Scientist: The target is a DUF4166 domain-containing protein from Salinibacterium, with this sequence: MTTSVYARALGDRFGMLHPELRRWFDSTTSVSGHGVFSEVGPRHRWLRPAFAAASRIGLLFAEQGRDVPFDVTMSPAGGNTVATRRVLHFATGSRVISDTTRVARGRLIDAHARGRLKVEMTPDVVDGALIVVSARARFMLGRCPCPVPSPRVQLRHAWDETREVHTIDVSVRVPVLGEVFGYRGHFVGPHA

The starting design is a 94-residue minibinder: SDEEEEEIDEKYKKLFKRAYKELKKEKDYELLAFFIFALYGKVSRKSLRKILKEVMGLTDEQVDELFKLIEKTGDGDLDAFDKAVELLKKILKQ

Computed backbone of the complex, before any changes:
């Protein structure tokens, strides 16, 4: 029996995840890992003002790098919520990124920017990997949601059998511009 | 073409006007600055100037200062973003 947010969102499909992904996502306690992002950050220099502004409101970041070490912790944060904390160790200093993910009626809802941005996400399983794709994004202006033109966020979390590591690939794509932000890398965990 | 650019400008003007109404009411100048910075990357400077003047009533001088702060922020000066927030506060004085 599972109590994880991802098990509730995926339902019967949770069992289709690779066993190592199930071990990571099925935990009822905190899990931690460490790894390296081979690349991370904004894809275009002219977008740096927007991503710098985003970092100031608690959304993403403007730092760009290759081979950036990181730590990740995923913790239960109430019955239908999991909190994820990432620490990225850029050469210029560490960056902490936090978000929460809540499950409701088979959907995942990520909260970013200290609750200012809510993103609805649809999870699926393809070839044992977790695929999560954004559907709808809203800025919460006081109590009024303001829908935004939706960037397409796609996360792929898989297991690399050869290297025995988790892989993670996140892309943010905007119509016409293509990929504007992303990160990809690998990590080991959970730690004992 | 000029006709396609005008349609895009009207689309973003309407979206920004809707967001601005709520952001001004909530006095969320940080998020307002973020939306302006995001538009800077999506529309031409000419188009953004028009939007800021028509929707927010900014002067050309105020828009010029804001654009300088956006460019400085993109160059890595995060204090410039804070200055942009303060500029918006002064303009909207609430």
């Amino acid at each position: 029996m599972t109590t994880s947010v991802y098990a509730r969102a995926l339902g019967d499909r949770f069992g289709m995840l690779h066993p190592e992904l199930r071990r990571w996502f099925d935990s009822t306690t905190s899990v931690s890992g460490h790894g390296v992002f081979s690349e991370v950050g904004p894809r275009h220099r002219w977008l740096r003002p927007a991503f710098a502004a985003a970092s100031r409101i608690g959304l993403l970041f403007a730092e760009q790098g290759r081979d950036v070490p990181f730590d990740v912790t995923m913790s239960p944060a109430g019955g239908n919520t999991v909190a994820t904390r990432r620490v990225l160790h850029f050469a210029t200093g560490s960056r902490v990124i936090s978000d929460t993910t809540r499950v409701a009626r088979g959907r995942l809802i990520d909260a970013h920017a200290r609750g200012r941005l809510k993103v609805e996400m649809t999870p699926d399983v393809v070839d044992g990997a977790l695929i999560v794709v954004s559907a709808r994004a809203r800025f919460m202006l006081g109590r009024c949601p303001c829908p935004v033109p939706s960037p397409r966020v796609q996360l792929r979390h898989a297991w690399d059998e050869t290297r025995e590591v988790h892989t993670i690939d996140v892309s943010v794509r905007v119509p016409v511009l293509g990929e504007v932000f992303g990160y990809r890398g690998h990590f080991v965990g959970p730690h004992a | 073409s000029d006709e396609e650019e005008e349609e895009i400008d009207e689309k973003y003007k309407k979206l920004f006007k809707r967001a601005y109404k709520e952001l001004k009411k909530e006095k969320d100048y940080e998020l307002l600055a973020f939306f302006i910075f995001a538009l800077y990357g999506k529309v031409s400077r000419k188009s953004l100037r028009k939007i800021l003047k028509e929707v927010m009533g900014l002067t050309d001088e105020q828009v010029d200062e804001l654009f300088k702060l956006i460019e400085k922020t993109g160059d890595g000066d995060l204090d410039a973003f804070d200055k942009a927030v303060e500029l918006l506060k002064k303009i909207l004085k609430q």

What does the site look like?

Colleague: It is largely hydrophobic, with arginines at the edges. The binder's second helix lies against the target's P49, A53, A54, I57 and F139, while its first helix meets a target loop around L141. Acidic binder residues pair with the target's R45, R56 and R116. All the structures and outcomes here are model predictions, so experiments might show something different.

Scientist: Take that design as the template, replaced whenever a mutant does better. The binder's F34, in the second helix, rests against the target's A53, A54, I57 and F139. What does F34H do?

Colleague: Predicted affinity is much lower, and the model cannot place the mutant reliably. Histidine keeps a flat ring but is smaller and more polar, so it probably suits this greasy patch poorly.

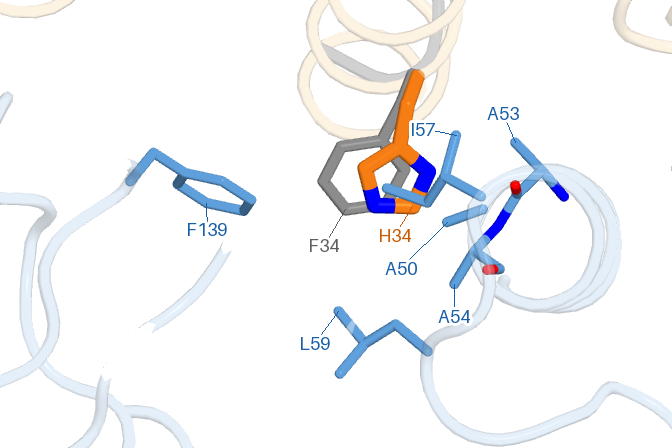
F34H overlaid on the template's pose, with the old side chain gray, the new one orange, and target residues including A53, A54, I57 and F139 blue. In every panel, a dashed line is a polar contact in that particular model; the text follows the consensus of the predictions, so the two can differ.

Scientist: K68, in the binder's fourth helix, has no consistent contact with the target. What about K68E?

Colleague: Predicted binding is unchanged, and the template stays. The glutamate also stays clear of the target, which is presumably why reversing the charge matters so little.

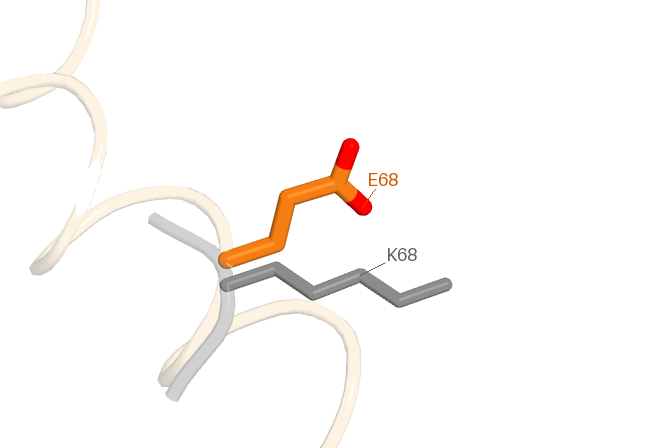
K68E, with no target residue near enough to draw.

Scientist: Back in the second helix, F37 sits against the target's P49 and A53. How does F37L fare?

Colleague: It is expected to hurt badly, and the mutant has no dependable bound position. Leucine is still hydrophobic, so that property alone seems insufficient. A broad aromatic face probably covers the proline and alanine better than a shorter, branched side chain.

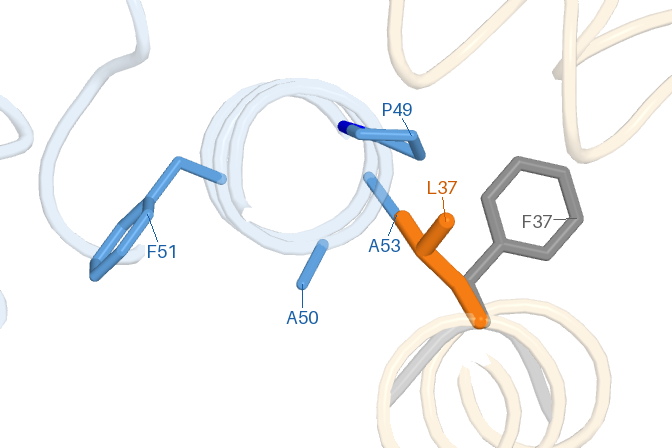
F37L overlaid on the template's pose, near the target's P49, A50, F51 and A53.

Scientist: E30, in the same helix, forms a salt bridge with the target's R116. What happens with E30W?

Colleague: Predicted binding is sharply reduced, and the docking becomes uncertain. Tryptophan cannot supply the negative charge that complements the arginine, and its bulk may be hard to accommodate. This mutant cannot separate those explanations.

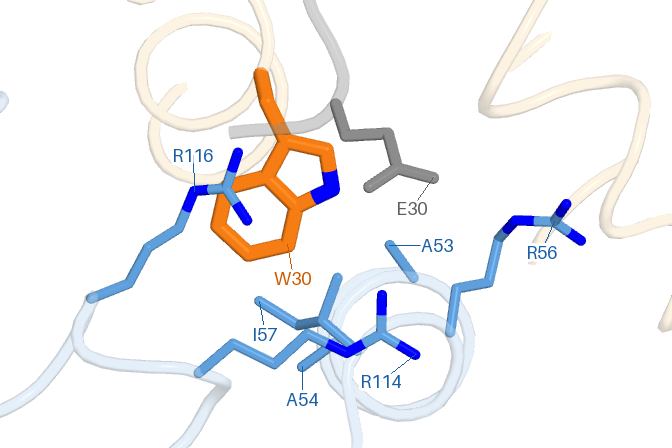
E30W, with target residues including R56, I57, R114 and R116.

Scientist: Farther along that helix, G41 only brushes the target's W46. And G41D?

Colleague: That is predicted to be harmful, with no trustworthy arrangement of the complex. Aspartate probably adds both bulk and charge next to a hydrophobic surface, where it would be costly to strip away its water.

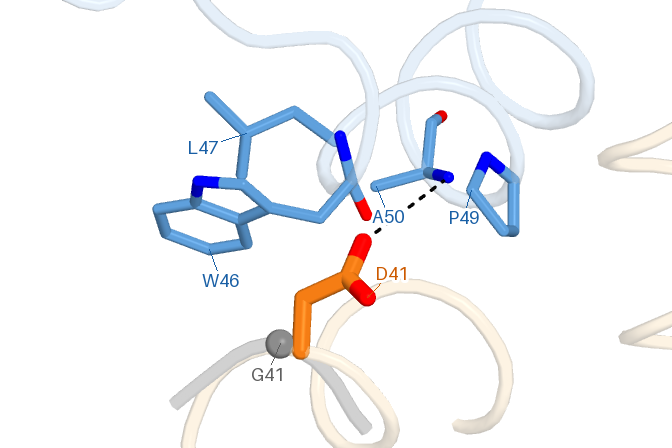
G41D beside the target's W46, L47, P49 and A50.

Scientist: I70, in the binder's fourth helix, leans on the target's P49. What does I70M give?

Colleague: Predicted affinity is lower. Methionine only grazes P49, and although the binder's L78 gains contact with the target's R56, that does not compensate. The stiffer, branched isoleucine seems to fit the proline better.

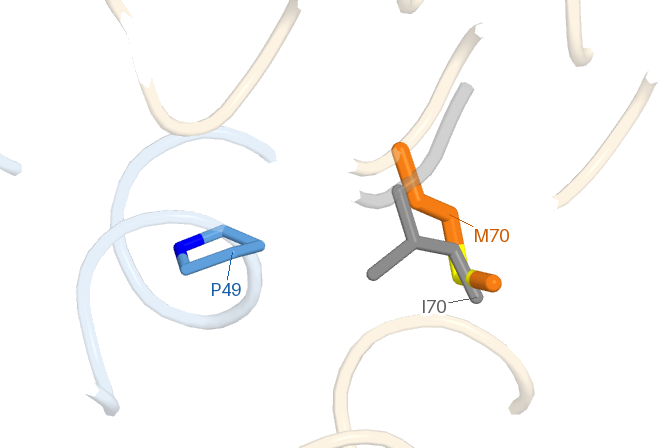
I70M next to the target's P49.

Scientist: L78 is in a binder loop and touches the target's A52. What about L78K?

Colleague: Predicted binding is improved, so this mutant becomes the template. The lysine has no lasting contact with the target, so the contacts don't explain the gain. Perhaps this loop position at the rim prefers a side chain that is comfortable in water.

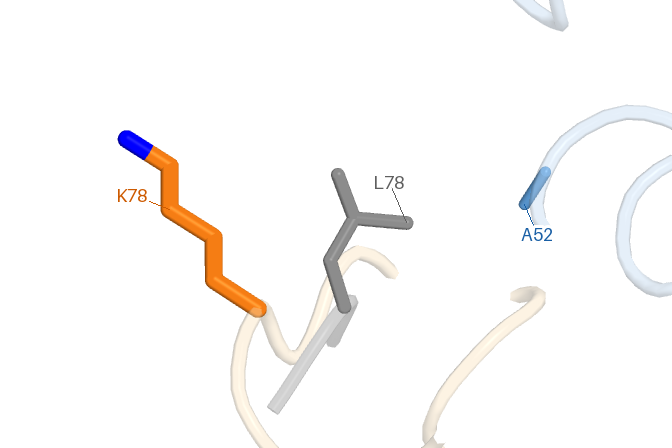
L78K near the target's A52.

Scientist: K42, in the binder's second helix, makes glancing contact with the target's V174 and L177. How does K42F do?

Colleague: It is predicted to be helpful, and joins K78 in the template. The phenylalanine settles against both V174 and L177. A nonpolar ring likely buries these aliphatic side chains better than a lysine, whose charged tip needs water.

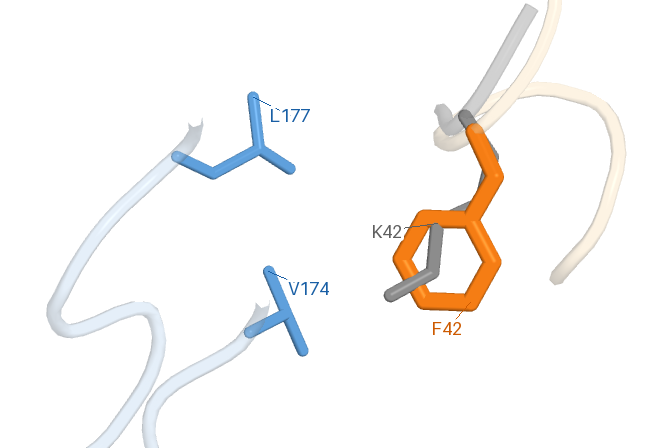
K42F with the target's V174 and L177.

Scientist: G74, in the binder's fourth helix, lightly touches the target's R48 and P49. What does G74L do?

Colleague: Predicted affinity is far lower. The leucine does contact P49, but the binder's Y12 loses the target's P149 elsewhere in the site. I infer that the added side chain acts as a wedge and disturbs the wider fit.

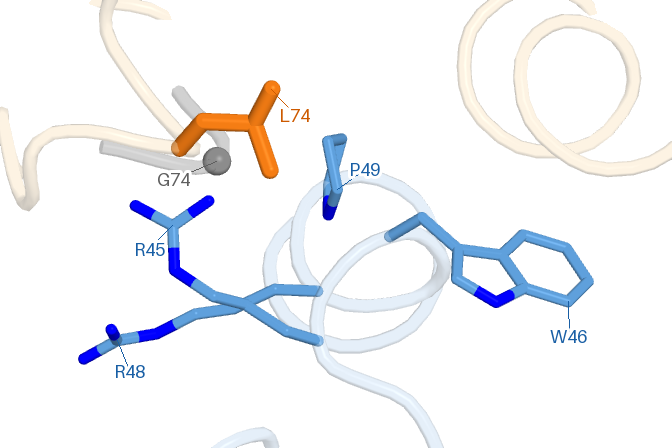
G74L with the target's R45, W46, R48 and P49.

Scientist: The binder's L48, in the third helix, has no regular contact with the target. And L48A?

Colleague: That is expected to help, and it is carried into the template. The alanine doesn't engage the target either, but the first helix changes partners. The binder's Y12 gains the target's V148, and its L15 gains P145 and V148. Meanwhile the binder's R18 leaves the target's P147, and its E22 leaves L141 and C144. The effect looks indirect, perhaps because a smaller side chain lets the helices settle differently.

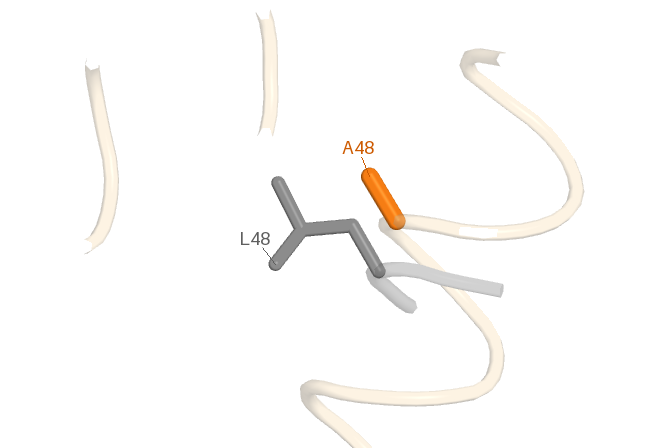
L48A, with no target residue close enough to show.

Scientist: In this template, E22 of the first helix lies against the target's R143 and forms a salt bridge with it. What about E22D?

Colleague: It is predicted to be harmless, but brings no gain and isn't kept. The shorter aspartate touches the target's M140 instead of R143, while the binder's A19 and L23 lose the target's P145 and C144, respectively. That salt bridge appears dispensable.

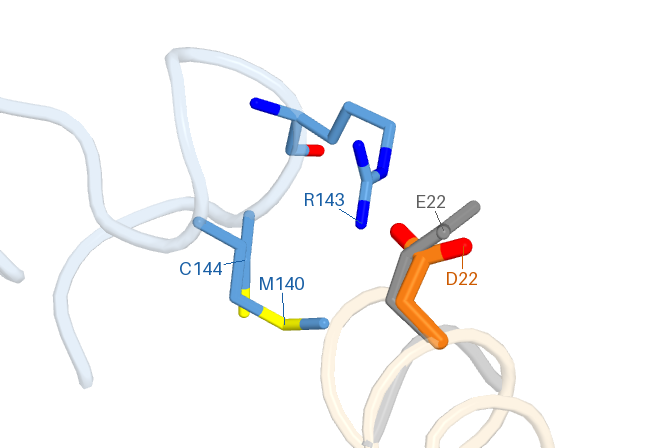
E22D with the target's M140, R143 and C144.

Scientist: K27, in the binder loop after the first helix, doesn't consistently reach the target. What happens with K27G?

Colleague: Predicted binding is essentially unchanged, so the template keeps lysine. Glycine makes no stable contact either. The binder's E22 gains the target's M140 and its D28 pairs with R116, while its F42 loses the target's V180. These shifts may simply offset one another.

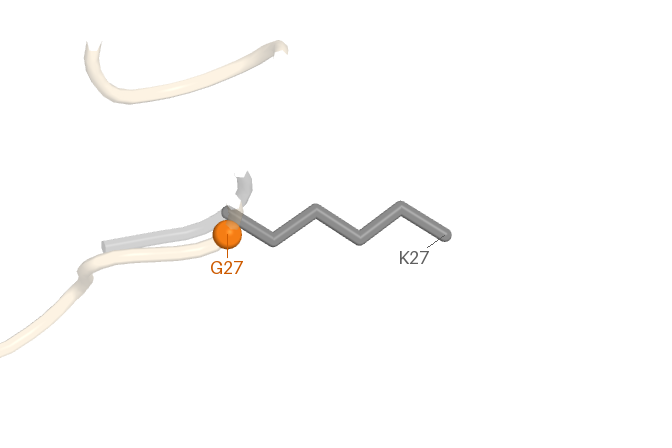
K27G, with no target residue within drawing range.

Scientist: The binder's G74 now makes a backbone hydrogen bond to the target's R48. How does G74A fare?

Colleague: It is expected to hurt a great deal. Alanine touches the target's P49, but the hydrogen bond is gone. The binder's Y12 and L15 lose the contacts that came with L48A, and its E22, L23 and E26 meet the target's L141. Given the leucine result too, even a methyl group seems too much where the chains approach so closely.

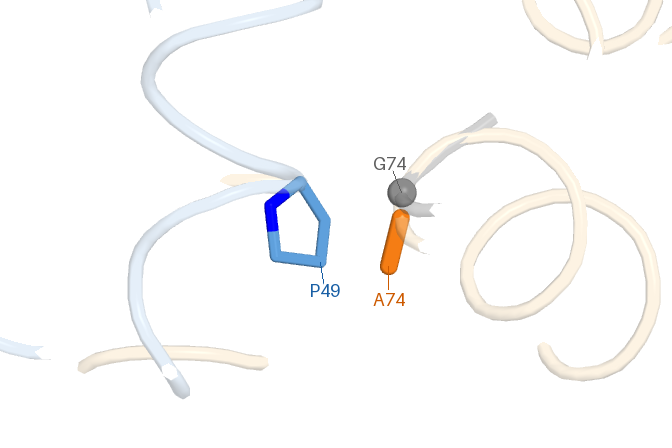
G74A beside the target's P49.

Scientist: The template's loop residue K78 just skims the target's R56. What does K78M give?

Colleague: Predicted binding is reduced. Methionine contacts the target's A52 and R56, with a backbone hydrogen bond to R56. Yet the binder's Y12 and L15 again lose their recent gains, as its E22 and L23 meet the target's L141. Both leucine and methionine touch A52 and do worse than lysine, so hydrophobic contact here may favor a poorer overall fit.

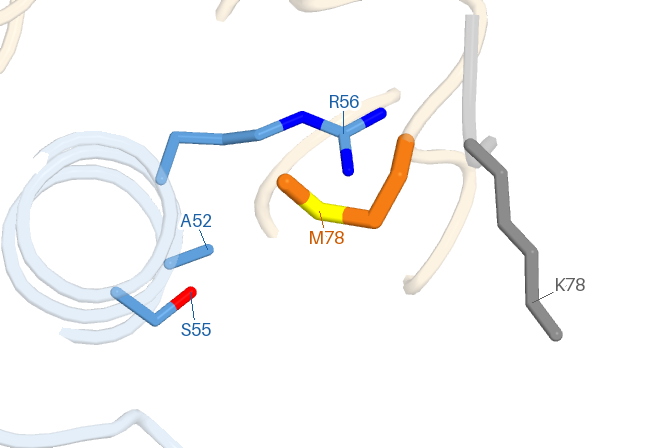
K78M with the target's A52, S55 and R56.

Scientist: A38, in the binder's second helix, rests on the target's P147. And A38T?

Colleague: Predicted affinity is about the same, and alanine stays. Threonine keeps the P147 contact, suggesting room for a slightly larger side chain but no reward for this one.

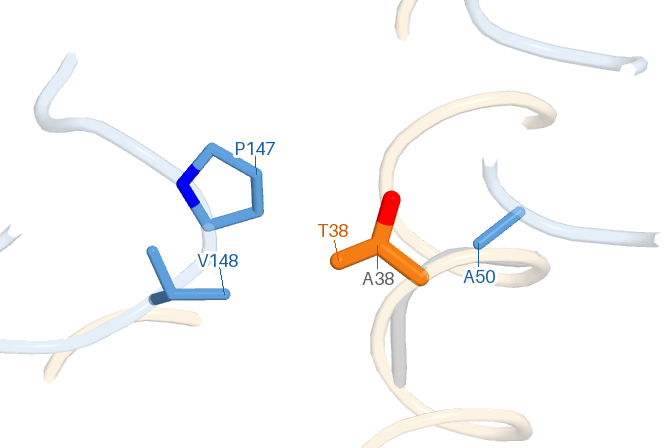
A38T with the target's A50, P147 and V148.

Scientist: Which design comes out best overall?

Colleague: The template carrying L78K, K42F and L48A. Its predicted binding is greatly improved over the start, and its interface is modelled with confidence. Its sequence is: SDEEEEEIDEKYKKLFKRAYKELKKEKDYELLAFFIFALYGFVSRKSARKILKEVMGLTDEQVDELFKLIEKTGDGDKDAFDKAVELLKKILKQ

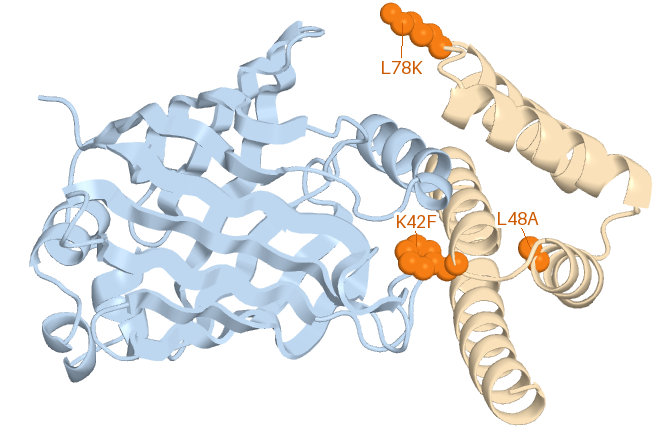
The final complex, with the target pale blue, the binder pale orange, and side chains that differ from the start as orange spheres.

Scientist: So what does this target want from a binder?

Colleague: The predictions favor an aromatic face on the binder's second helix. F34 covers the target's A53, A54, I57 and P147, F37 covers P49 and A53, and F42 reaches L47, V148, L177 and V180. The binder's Y12, L15 and F35 line the target's proline-rich loop, and its F81 and D82 meet R56, though none of those was mutated.

Around that core, they favor the binder's E30 opposite the target's R116, and its branched I70 against the target's P49. Within the binder, they prefer glycine at 41 and especially 74, lysine over a hydrophobic residue at 78, and alanine over leucine at 48. Positions 22, 27, 38 and 68 tolerate the changes tried.

The things to avoid are shrinking the central aromatics or making them polar, trading the acid at binder position 30 for bulk, and adding side chains where glycine lets the proteins sit close. A new local contact is predicted to help only when the rest of the interface still fits.